Target: photosynthesis system II assembly factor Ycf48/Hcf136-like domain-containing protein, from Bacteroidota: MPPLIRRPKELLRISPKDATLIEYSLNDGRTWNRRYKSNNTVGQFMDLMDNGEIILATASKGMFISRNEGRTWNRR
Starting binder, a nanobody numbered sequentially along the chain shown: DVQLVESGGGLVQPGGSLRLSCAASGDTSGIYLEGWYRQAPGKQRELVATIFPFNFTVYADSVKGRFTISRDNAKNTVYLQMNSLRPEDTAVYYCNAKRRLSRTWTDEYWGQGTLVTVSS

This is the structural model for those sequences.
């Protein structure tokens, strides 16, 4: 299974078909929508972990933080 | 099954210090002690501190510079050192953990809490 985190109103995951794609679900994983497609700065996502306020991602080009539910990412 | 037990709470005067501990026992396979939360009477539970992998720590603004989170993986224990305590730090403090097996996130766990009272 790809890395997945559960948040109050949604699920977030690294797409099982595309490690550059972050997806979200509003229906407990029945359907998934695109949230973020990485570029050469981030590379391929490898893992996600969150504390309810920020999300830490490990990716092929380093560690990145999102403060807005995975919509944008900044290098740690 | 896994159990999280907080300890170290108590009554302390303003300006004092306490060190909280949270130990995981039982089936600790895949358990990651993530951090500390607190809940004051009549308020929602709030994040206090998180310790992410590679010792990346994050603190609530209200405790930054006064509290320090640390972890001892060999003892399956996470700590919260609380210095310069203020009356507004009075709350029940909870630690939490998540279980991760083979890249699958399964469950989140909470302790029963330890009461910290900061009062003259």
């Amino acid at each position: 299974m790809p890395p997945l985190i559960r948040r109050p109103k949604e699920l977030l995951r690294i797409s099982p078909k595309d490690a550059t794609l972050i997806e979200y679900s509003l229906n407990d994983g029945r359907t998934w929508n695109r949230r973020y497609k990485s570029n050469n700065t981030v590379g391929q996502f490898m893992d996600l972990m969150d504390n309810g306020e920020i999300i830490l991602a490990t990716a092929s080009k380093g560690m990145f933080i999102s403060r807005n539910e995975g919509r944008t990412w900044n290098r740690r | 099954d896994v159990q999280l037990v907080e300890s170290g709470g108590g009554l302390v005067q303003p300006g004092g210090s306490l060190r909280l501990s949270c130990a995981a026992s039982g089936d600790t396979s895949g358990i990651y002690l993530e951090g500390w939360y607190r809940q004051a009477p009549g308020k929602q539970r709030e994040l206090v501190a998180t310790i992410f992998p590679f010792n990346f720590t994050v603190y609530a603004d209200s405790v930054k510079g006064r509290f320090t989170i640390s972890r001892d993986n060999a003892k399956n224990t996470v700590y919260l050192q609380m210095n310069s305590l203020r009356p507004e730090d009075t709350a029940v403090y909870y630690c939490n953990a998540k279980r991760r097996l083979s890249r699958t996130w399964t469950d989140e766990y909470w302790g029963q809490g330890t009461l910290v009272t900061v009062s003259s």

Every structure and outcome below is computed, with binding effects estimated from modelled interfaces and nothing measured at the bench.

## Trial 1: Phe52→Leu with Arg100→Asn

In comparison to the running best, here the starting design, the binder carrying Phe52→Leu and Arg100→Asn shows a large predicted loss of affinity for the target. Phe52, in CDR2, lies against the target's Met49, Asp50, Asn51, Ile54 and Leu56. Arg100, in CDR3, forms a salt bridge with the target's Asp47. The model can't place the variant reliably, so its new contacts are unknown. Asn100 has no charge to offer Asp47, which may contribute, but the paired swaps can't be separated. The starting design stays the running best.

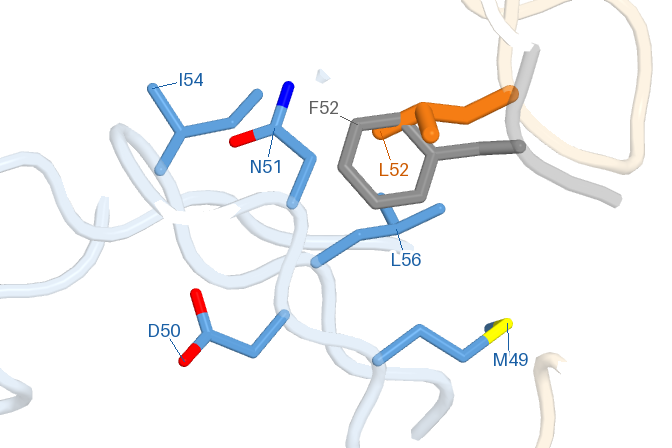
Close-up of Phe52→Leu, with the old side chain in gray, the new one in orange and the target's Met49, Asp50, Asn51, Ile54 and Leu56 in blue. These views use one predicted model apiece and draw its polar contacts as dashes; the text follows the consensus of the predictions, so the two can differ.

## Trial 2: Phe52→Lys

Were the binder to take on Phe52→Lys, the predicted result would be a large loss of binding. This swap tests the same CDR2 position alone. Phe52 covers a mostly greasy part of the target, around Met49, Ile54 and Leu56, with Asp50 and Asn51 alongside. Lys52 comes back without a trustworthy pose. The likely problem is a charged, flexible chain replacing an aromatic ring on a largely nonpolar surface; having Asp50 nearby doesn't appear to compensate. The running best is unchanged.

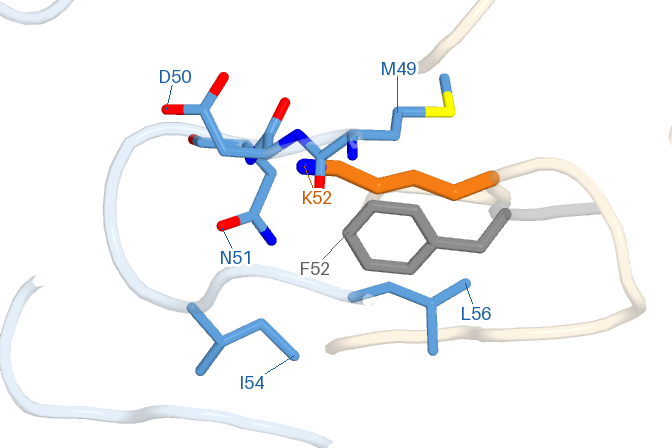
Close-up of Phe52→Lys, with the variant laid onto the earlier design's pose, beside the target's Met49, Asp50, Asn51, Ile54 and Leu56.

## Trial 3: Phe54→Leu with Arg100→Trp

The paired Phe54→Leu and Arg100→Trp mutation is predicted to compromise affinity for the target severely. Phe54, in CDR2, rests on the target's Met63, while Arg100 in CDR3 pairs with the target's Asp47. Neither new side chain can be placed with confidence. Trp100 is large and aromatic but carries no positive charge for Asp47, a plausible part of the loss. Leu54 remains greasy but is no longer aromatic, and this trial can't say how much that matters. Neither swap is carried forward.

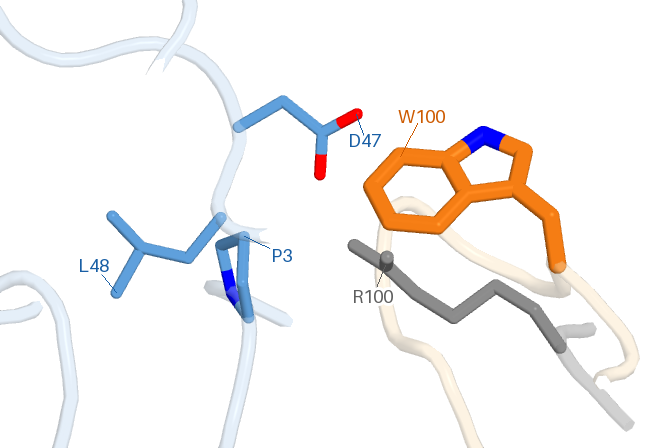
Close-up of Arg100→Trp, with the target's Pro3, Asp47 and Leu48.

## Trial 4: Val58→Gly with Arg100→Tyr

Engineered into the running best, the Val58→Gly and Arg100→Tyr mutation is expected to loosen binding to the target by a wide margin. Val58, at the CDR2 end of the interface, only grazes the target's Ile54 in this design, whereas Arg100 holds its salt bridge with the target's Asp47. The model gives no dependable position for either replacement. Tyr100 is polar but uncharged, so the pairing with Asp47 can't be kept, a likely contributor. Gly58 also removes a side chain, and the two effects remain tangled. The running best stands.

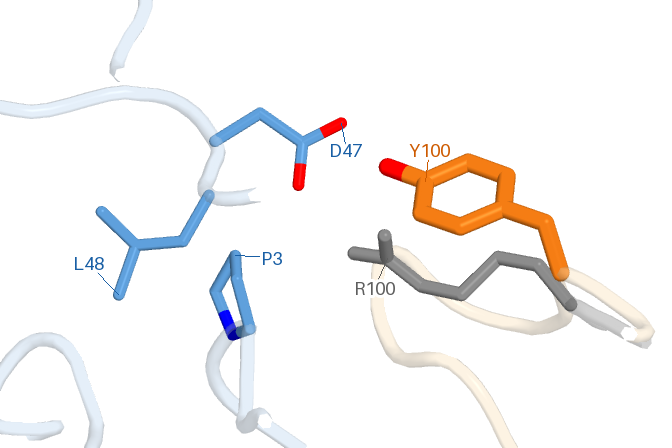
Close-up of Arg100→Tyr, with the variant laid onto the earlier design's pose, beside the target's Pro3, Asp47 and Leu48.

## Trial 5: Arg100→Met

From what the model says, Arg100→Met likely diminishes binding, by a plain margin. Here the CDR3 position is changed on its own. Arg100 reaches the target's Asp47 through a salt bridge; Met100 is also long, but it is neutral. Its pose is too uncertain to reveal what it touches instead. The simplest inference is that length alone is not enough opposite an acidic residue, and that the positive charge matters. The starting design remains the running best.

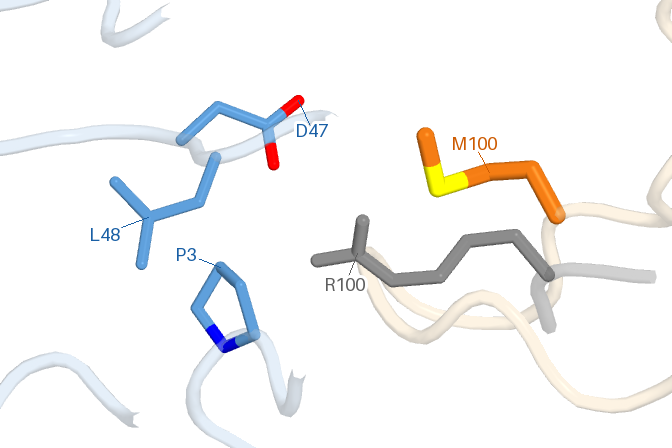
Close-up of Arg100→Met, with the target's Pro3, Asp47 and Leu48.

## Trial 6: Ser29→Phe

The Ser29→Phe variant's engagement with the target likely intensifies, by a plain margin. Residue 29 sits in CDR1 and makes no lasting contact with the target, either as Ser or as Phe. The changes appear elsewhere: the binder's Leu33 now rests on the target's Asn51, and the side chain of Arg100 adds a hydrogen bond to the backbone of the target's Leu48. Any benefit from Phe29 is therefore presumably indirect, and the contacts don't show how it arises. This variant becomes the running best, so Phe29 is carried forward.

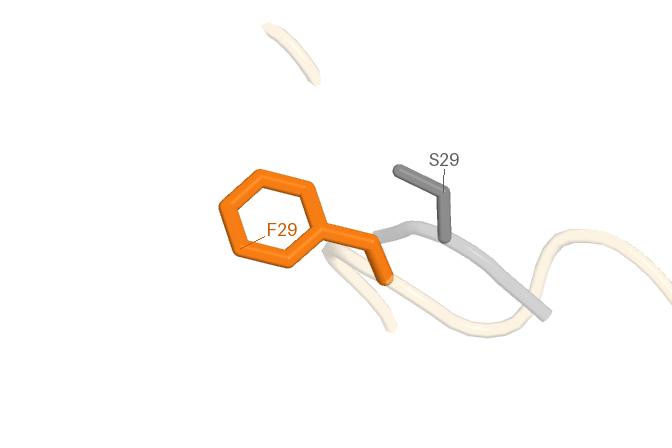
Close-up of Ser29→Phe, with the old binder laid onto the new pose and no target residue close enough to be drawn.

## Trial 7: Phe56→Val with Leu101→Val

In comparison to the running best, the binder carrying Phe56→Val and Leu101→Val shows a plain predicted gain in affinity for the target. Phe56, in CDR2, lies on the target's Leu56, Ile65 and Arg76. Val56 keeps Leu56 and Arg76 but exchanges Ile65 for Met63. Residue 101, in CDR3, has no steady target contact before or after. The backbones of the binder's Thr57 and Thr104 also gain hydrogen bonds, to the target's Arg76 and Arg6 respectively. A smaller greasy side chain may suit position 56, but the pair shares the credit. Both swaps are carried forward in the new running best.

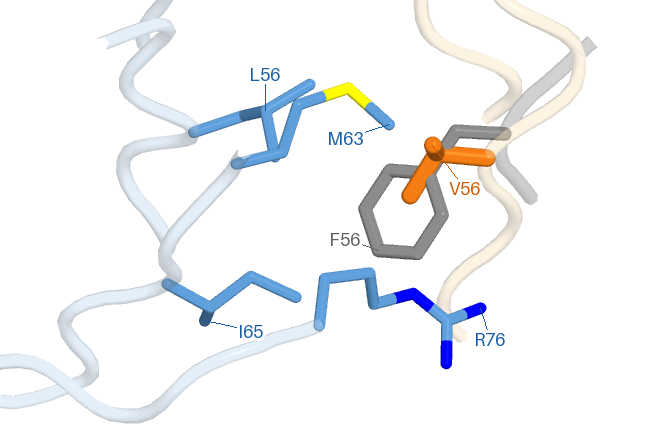
Close-up of Phe56→Val, with the target's Leu56, Met63, Ile65 and Arg76.

## Trial 8: Tyr32→Arg with Arg100→Ser

Were the binder to take on Tyr32→Arg and Arg100→Ser, the predicted result would be a large loss of binding. Tyr32, in CDR1, packs against the target's Met49; Arg32 doesn't hold that contact. In CDR3, Ser100 gives up both the salt bridge with the target's Asp47 and the hydrogen bond to the backbone of Leu48. Leu33 also comes away from the target's Asn51, and Arg103 loses its packing on Met1 and its backbone pairing with Leu4. Short, neutral Ser100 can't replace a charged Arg, though Arg32 may share the blame. The running best is kept.

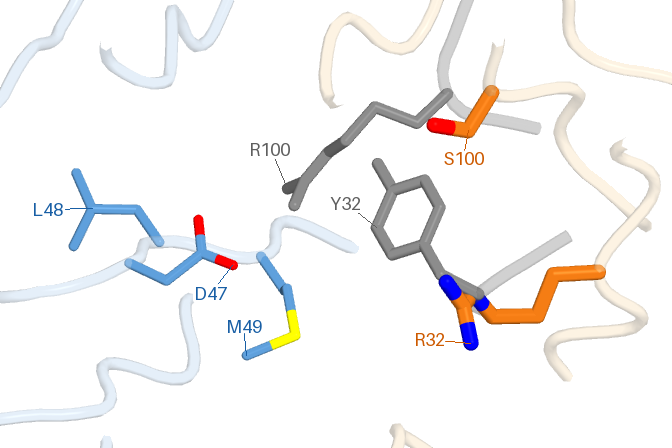
Close-up of Tyr32→Arg and Arg100→Ser, with the target's Asp47, Leu48 and Met49.

## Trial 9: Thr104→Asn

The Thr104→Asn mutation is predicted to spare affinity for the target, leaving it about the same. Thr104, late in CDR3, packs on the target's Leu4, and its backbone hydrogen-bonds to the target's Arg6. Asn104 has only light contact with Pro2, Pro3 and Leu4, and the neighboring Arg103 loses its hydrogen bond to the backbone of the target's Met1. Those losses would suggest weaker binding, so the contacts don't explain the level result. With no predicted gain, the running best keeps Thr104.

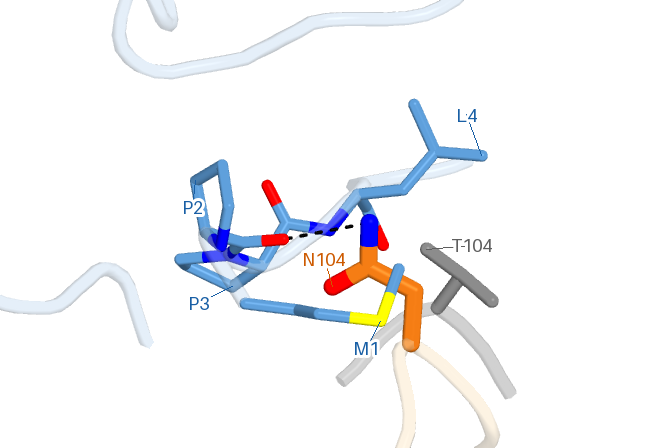
Close-up of Thr104→Asn, with the target's Met1, Pro2, Pro3 and Leu4.

## Trial 10: Phe54→Tyr with Arg103→Lys

Engineered into the running best, the Phe54→Tyr and Arg103→Lys mutation is expected to loosen binding to the target by a wide margin. In CDR2, Tyr54 keeps Phe54's packing on the target's Met63 and adds Thr58. In CDR3, Arg103 starts out packed on Met1, hydrogen-bonded to that residue's backbone, and paired backbone to backbone with Leu4. Lys103 merely brushes the target's first few residues. The visible losses lie at 103, where keeping the positive charge evidently doesn't preserve Arg's contacts, but the trial can't rule out harm from Tyr54. Neither swap is kept.

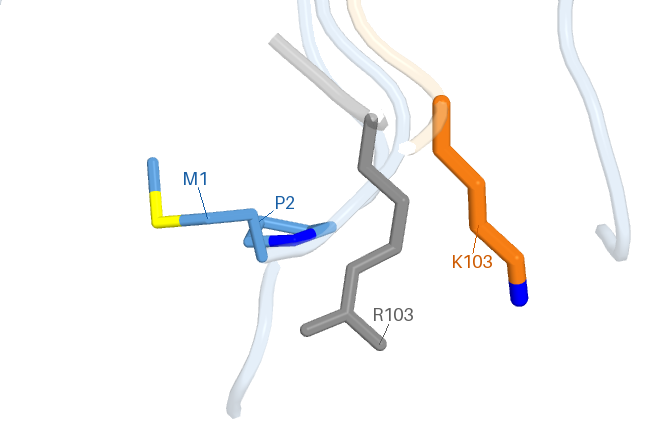
Close-up of Arg103→Lys, with the target's Met1 and Pro2.

## Trial 11: Leu33→Lys with Val58→Ala

From what the model says, Leu33→Lys and Val58→Ala together likely diminish binding, and by a large margin. In the running best, Leu33 of CDR1 rests on the target's Asn51, and Val58 of CDR2 packs on the target's Ile54. The model settles on no clear pose for the variant, leaving both replacements' contacts unknown. Lys33 puts a charge where a greasy side chain sat, while Ala58 offers Ile54 less surface. Either could hurt, and nothing here separates them. The running best is unchanged.

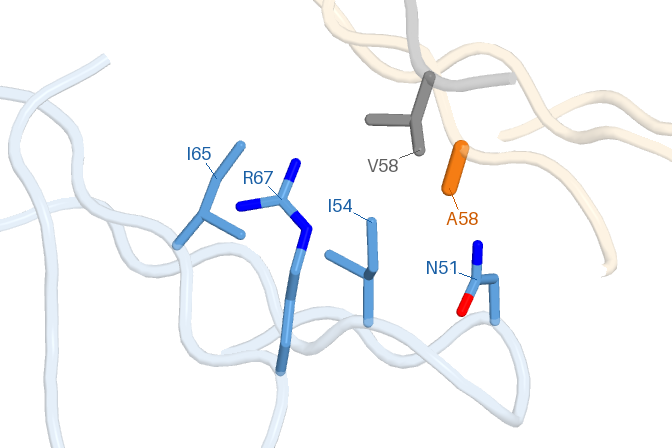
Close-up of Val58→Ala, with the target's Asn51, Ile54, Ile65 and Arg67.

## Trial 12: Phe52→Trp

The Phe52→Trp variant's engagement with the target likely fades, and the predicted drop is large. In the running best, Phe52 of CDR2 packs on the target's Met49, Asn51 and Leu56. Trp52 keeps all of these and also reaches Asp50 and Ile54. On contacts alone this looks like a fair trade, so they don't explain the result. Trp's extra bulk may carry a cost that the contacts don't reveal. Phe52 stays in the running best.

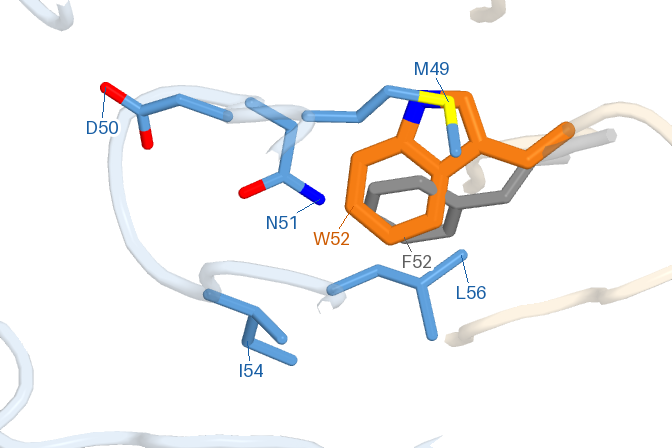
Close-up of Phe52→Trp, with the target's Met49, Asp50, Asn51, Ile54 and Leu56.

## Trial 13: Thr57→Leu

In comparison to the running best, the binder carrying Thr57→Leu shows a plain predicted loss of affinity for the target. Thr57, in CDR2, uses its backbone to hydrogen-bond with the target's Arg76; Leu57 keeps only a light touch there. Some packing appears elsewhere, with Glu34 on the target's Met49 and Asn51, and Phe54 on Thr58. Against that, Leu33 leaves Asn51, and Arg100 and Arg103 lose their hydrogen bonds to the backbones of Leu48 and Met1. The lost polar contacts probably outweigh the new packing. The running best retains Thr57.

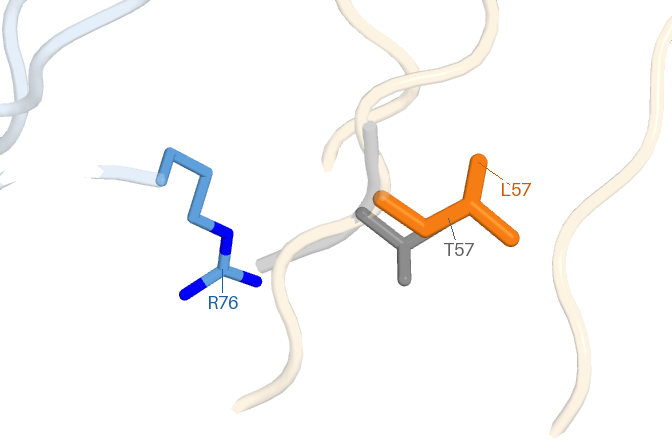
Close-up of Thr57→Leu, with the target's Arg76.

## Trial 14: Leu33→Ile

Were the binder to take on Leu33→Ile, the predicted result would be a plain improvement in binding. Leu33, in CDR1, packs on the target's Asn51. Ile33 holds that contact and extends to Met49 and Asp50, while Arg103 in CDR3 gains packing on the target's Pro3. The two side chains are equally greasy and differ only in how they branch, so shape is the likely reason for the broader contact. This variant becomes the running best, and Ile33 joins Phe29, Val56 and Val101.

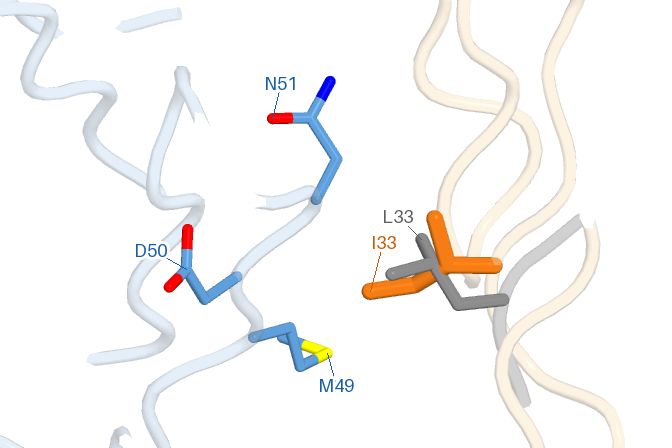
Close-up of Leu33→Ile, with the target's Met49, Asp50 and Asn51.

## Trial 15: Tyr32→Phe

The Tyr32→Phe mutation is predicted to compromise affinity for the target severely. Tyr32, in CDR1, packs on the target's Met49. Phe32 keeps the aromatic ring and loses only the hydroxyl group, yet it no longer holds a steady contact with the target. The hydroxyl therefore seems to matter, perhaps by helping to keep the ring in place, although the contacts show no hydrogen bond from it to the target. Tyr32 stays in the running best.

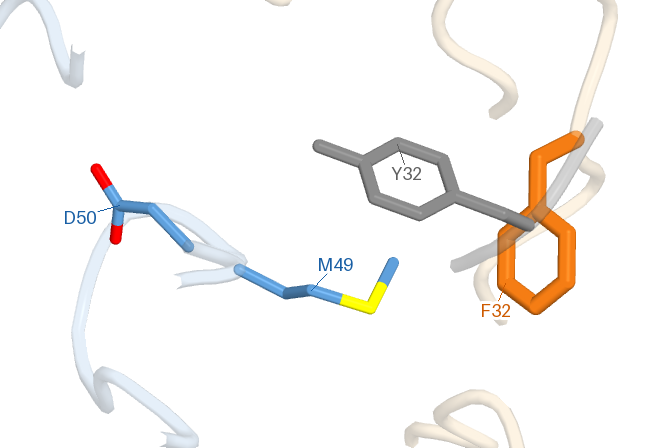
Close-up of Tyr32→Phe, with the target's Met49 and Asp50.

## Trial 16: Val56→Glu

Engineered into the running best, the Val56→Glu mutation is expected to preserve binding to the target at about the same level. Val56, in CDR2, packs on the target's Leu56, Met63 and Arg76. Glu56 still packs on Leu56 and Met63, and meets Arg76 through a salt bridge. Opposite charges suit each other here, but the new pairing probably just offsets what Val56 already provided. The running best keeps Val56.

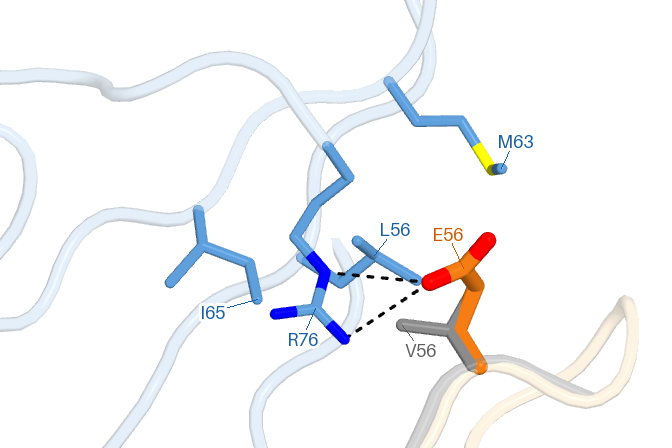
Close-up of Val56→Glu, with the target's Leu56, Met63, Ile65 and Arg76.

## The final design

The overall best is the Leu33→Ile variant, which also carries Ser29→Phe, Phe56→Val and Leu101→Val. It is predicted to bind far better than the starting design.

Final binder: DVQLVESGGGLVQPGGSLRLSCAASGDTFGIYIEGWYRQAPGKQRELVATIFPFNVTVYADSVKGRFTISRDNAKNTVYLQMNSLRPEDTAVYYCNAKRRVSRTWTDEYWGQGTLVTVSS

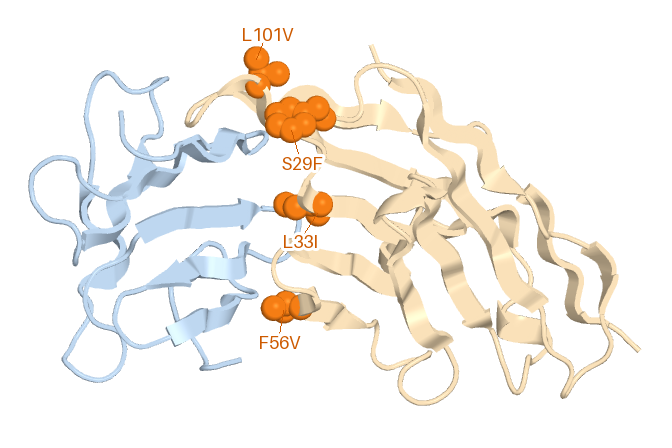
The whole final complex, with the target in pale blue, the binder in pale orange, and the side chains that differ from the start as orange spheres.

## What this target wants from a binder

The predictions favor a greasy CDR2 surface against the target's Met49, Ile54, Leu56 and Met63. Position 52 wants Phe: Lys and Trp each fare far worse alone, and Leu does so alongside another swap. Phe54 is the safe choice at its position, though Leu and Tyr were tried only in pairs. Position 56 is more forgiving, accepting Val or Glu beside the target's Arg76. Thr57 is worth keeping for its backbone bond to that same Arg.

In CDR1, the predictions favor Tyr32 against Met49, and Ile33 across Met49, Asp50 and Asn51. Removing Tyr32's hydroxyl is costly, and a charge at 33 looks risky, though Lys33 was tested only with Val58→Ala. Phe29 helps without touching the target.

In CDR3, Arg100 should stay, facing Asp47: every neutral replacement fares worse, including Met on its own. Arg103 appears valuable near Met1, Pro3 and Leu4, and Lys looks like a poor substitute, with the doubt that comes from a paired trial. Position 104 tolerates Asn.

Above all, avoid giving up the positive charge opposite Asp47, putting Lys into the greasy CDR2 patch, or assuming that a bigger side chain with more contacts will be predicted to bind better.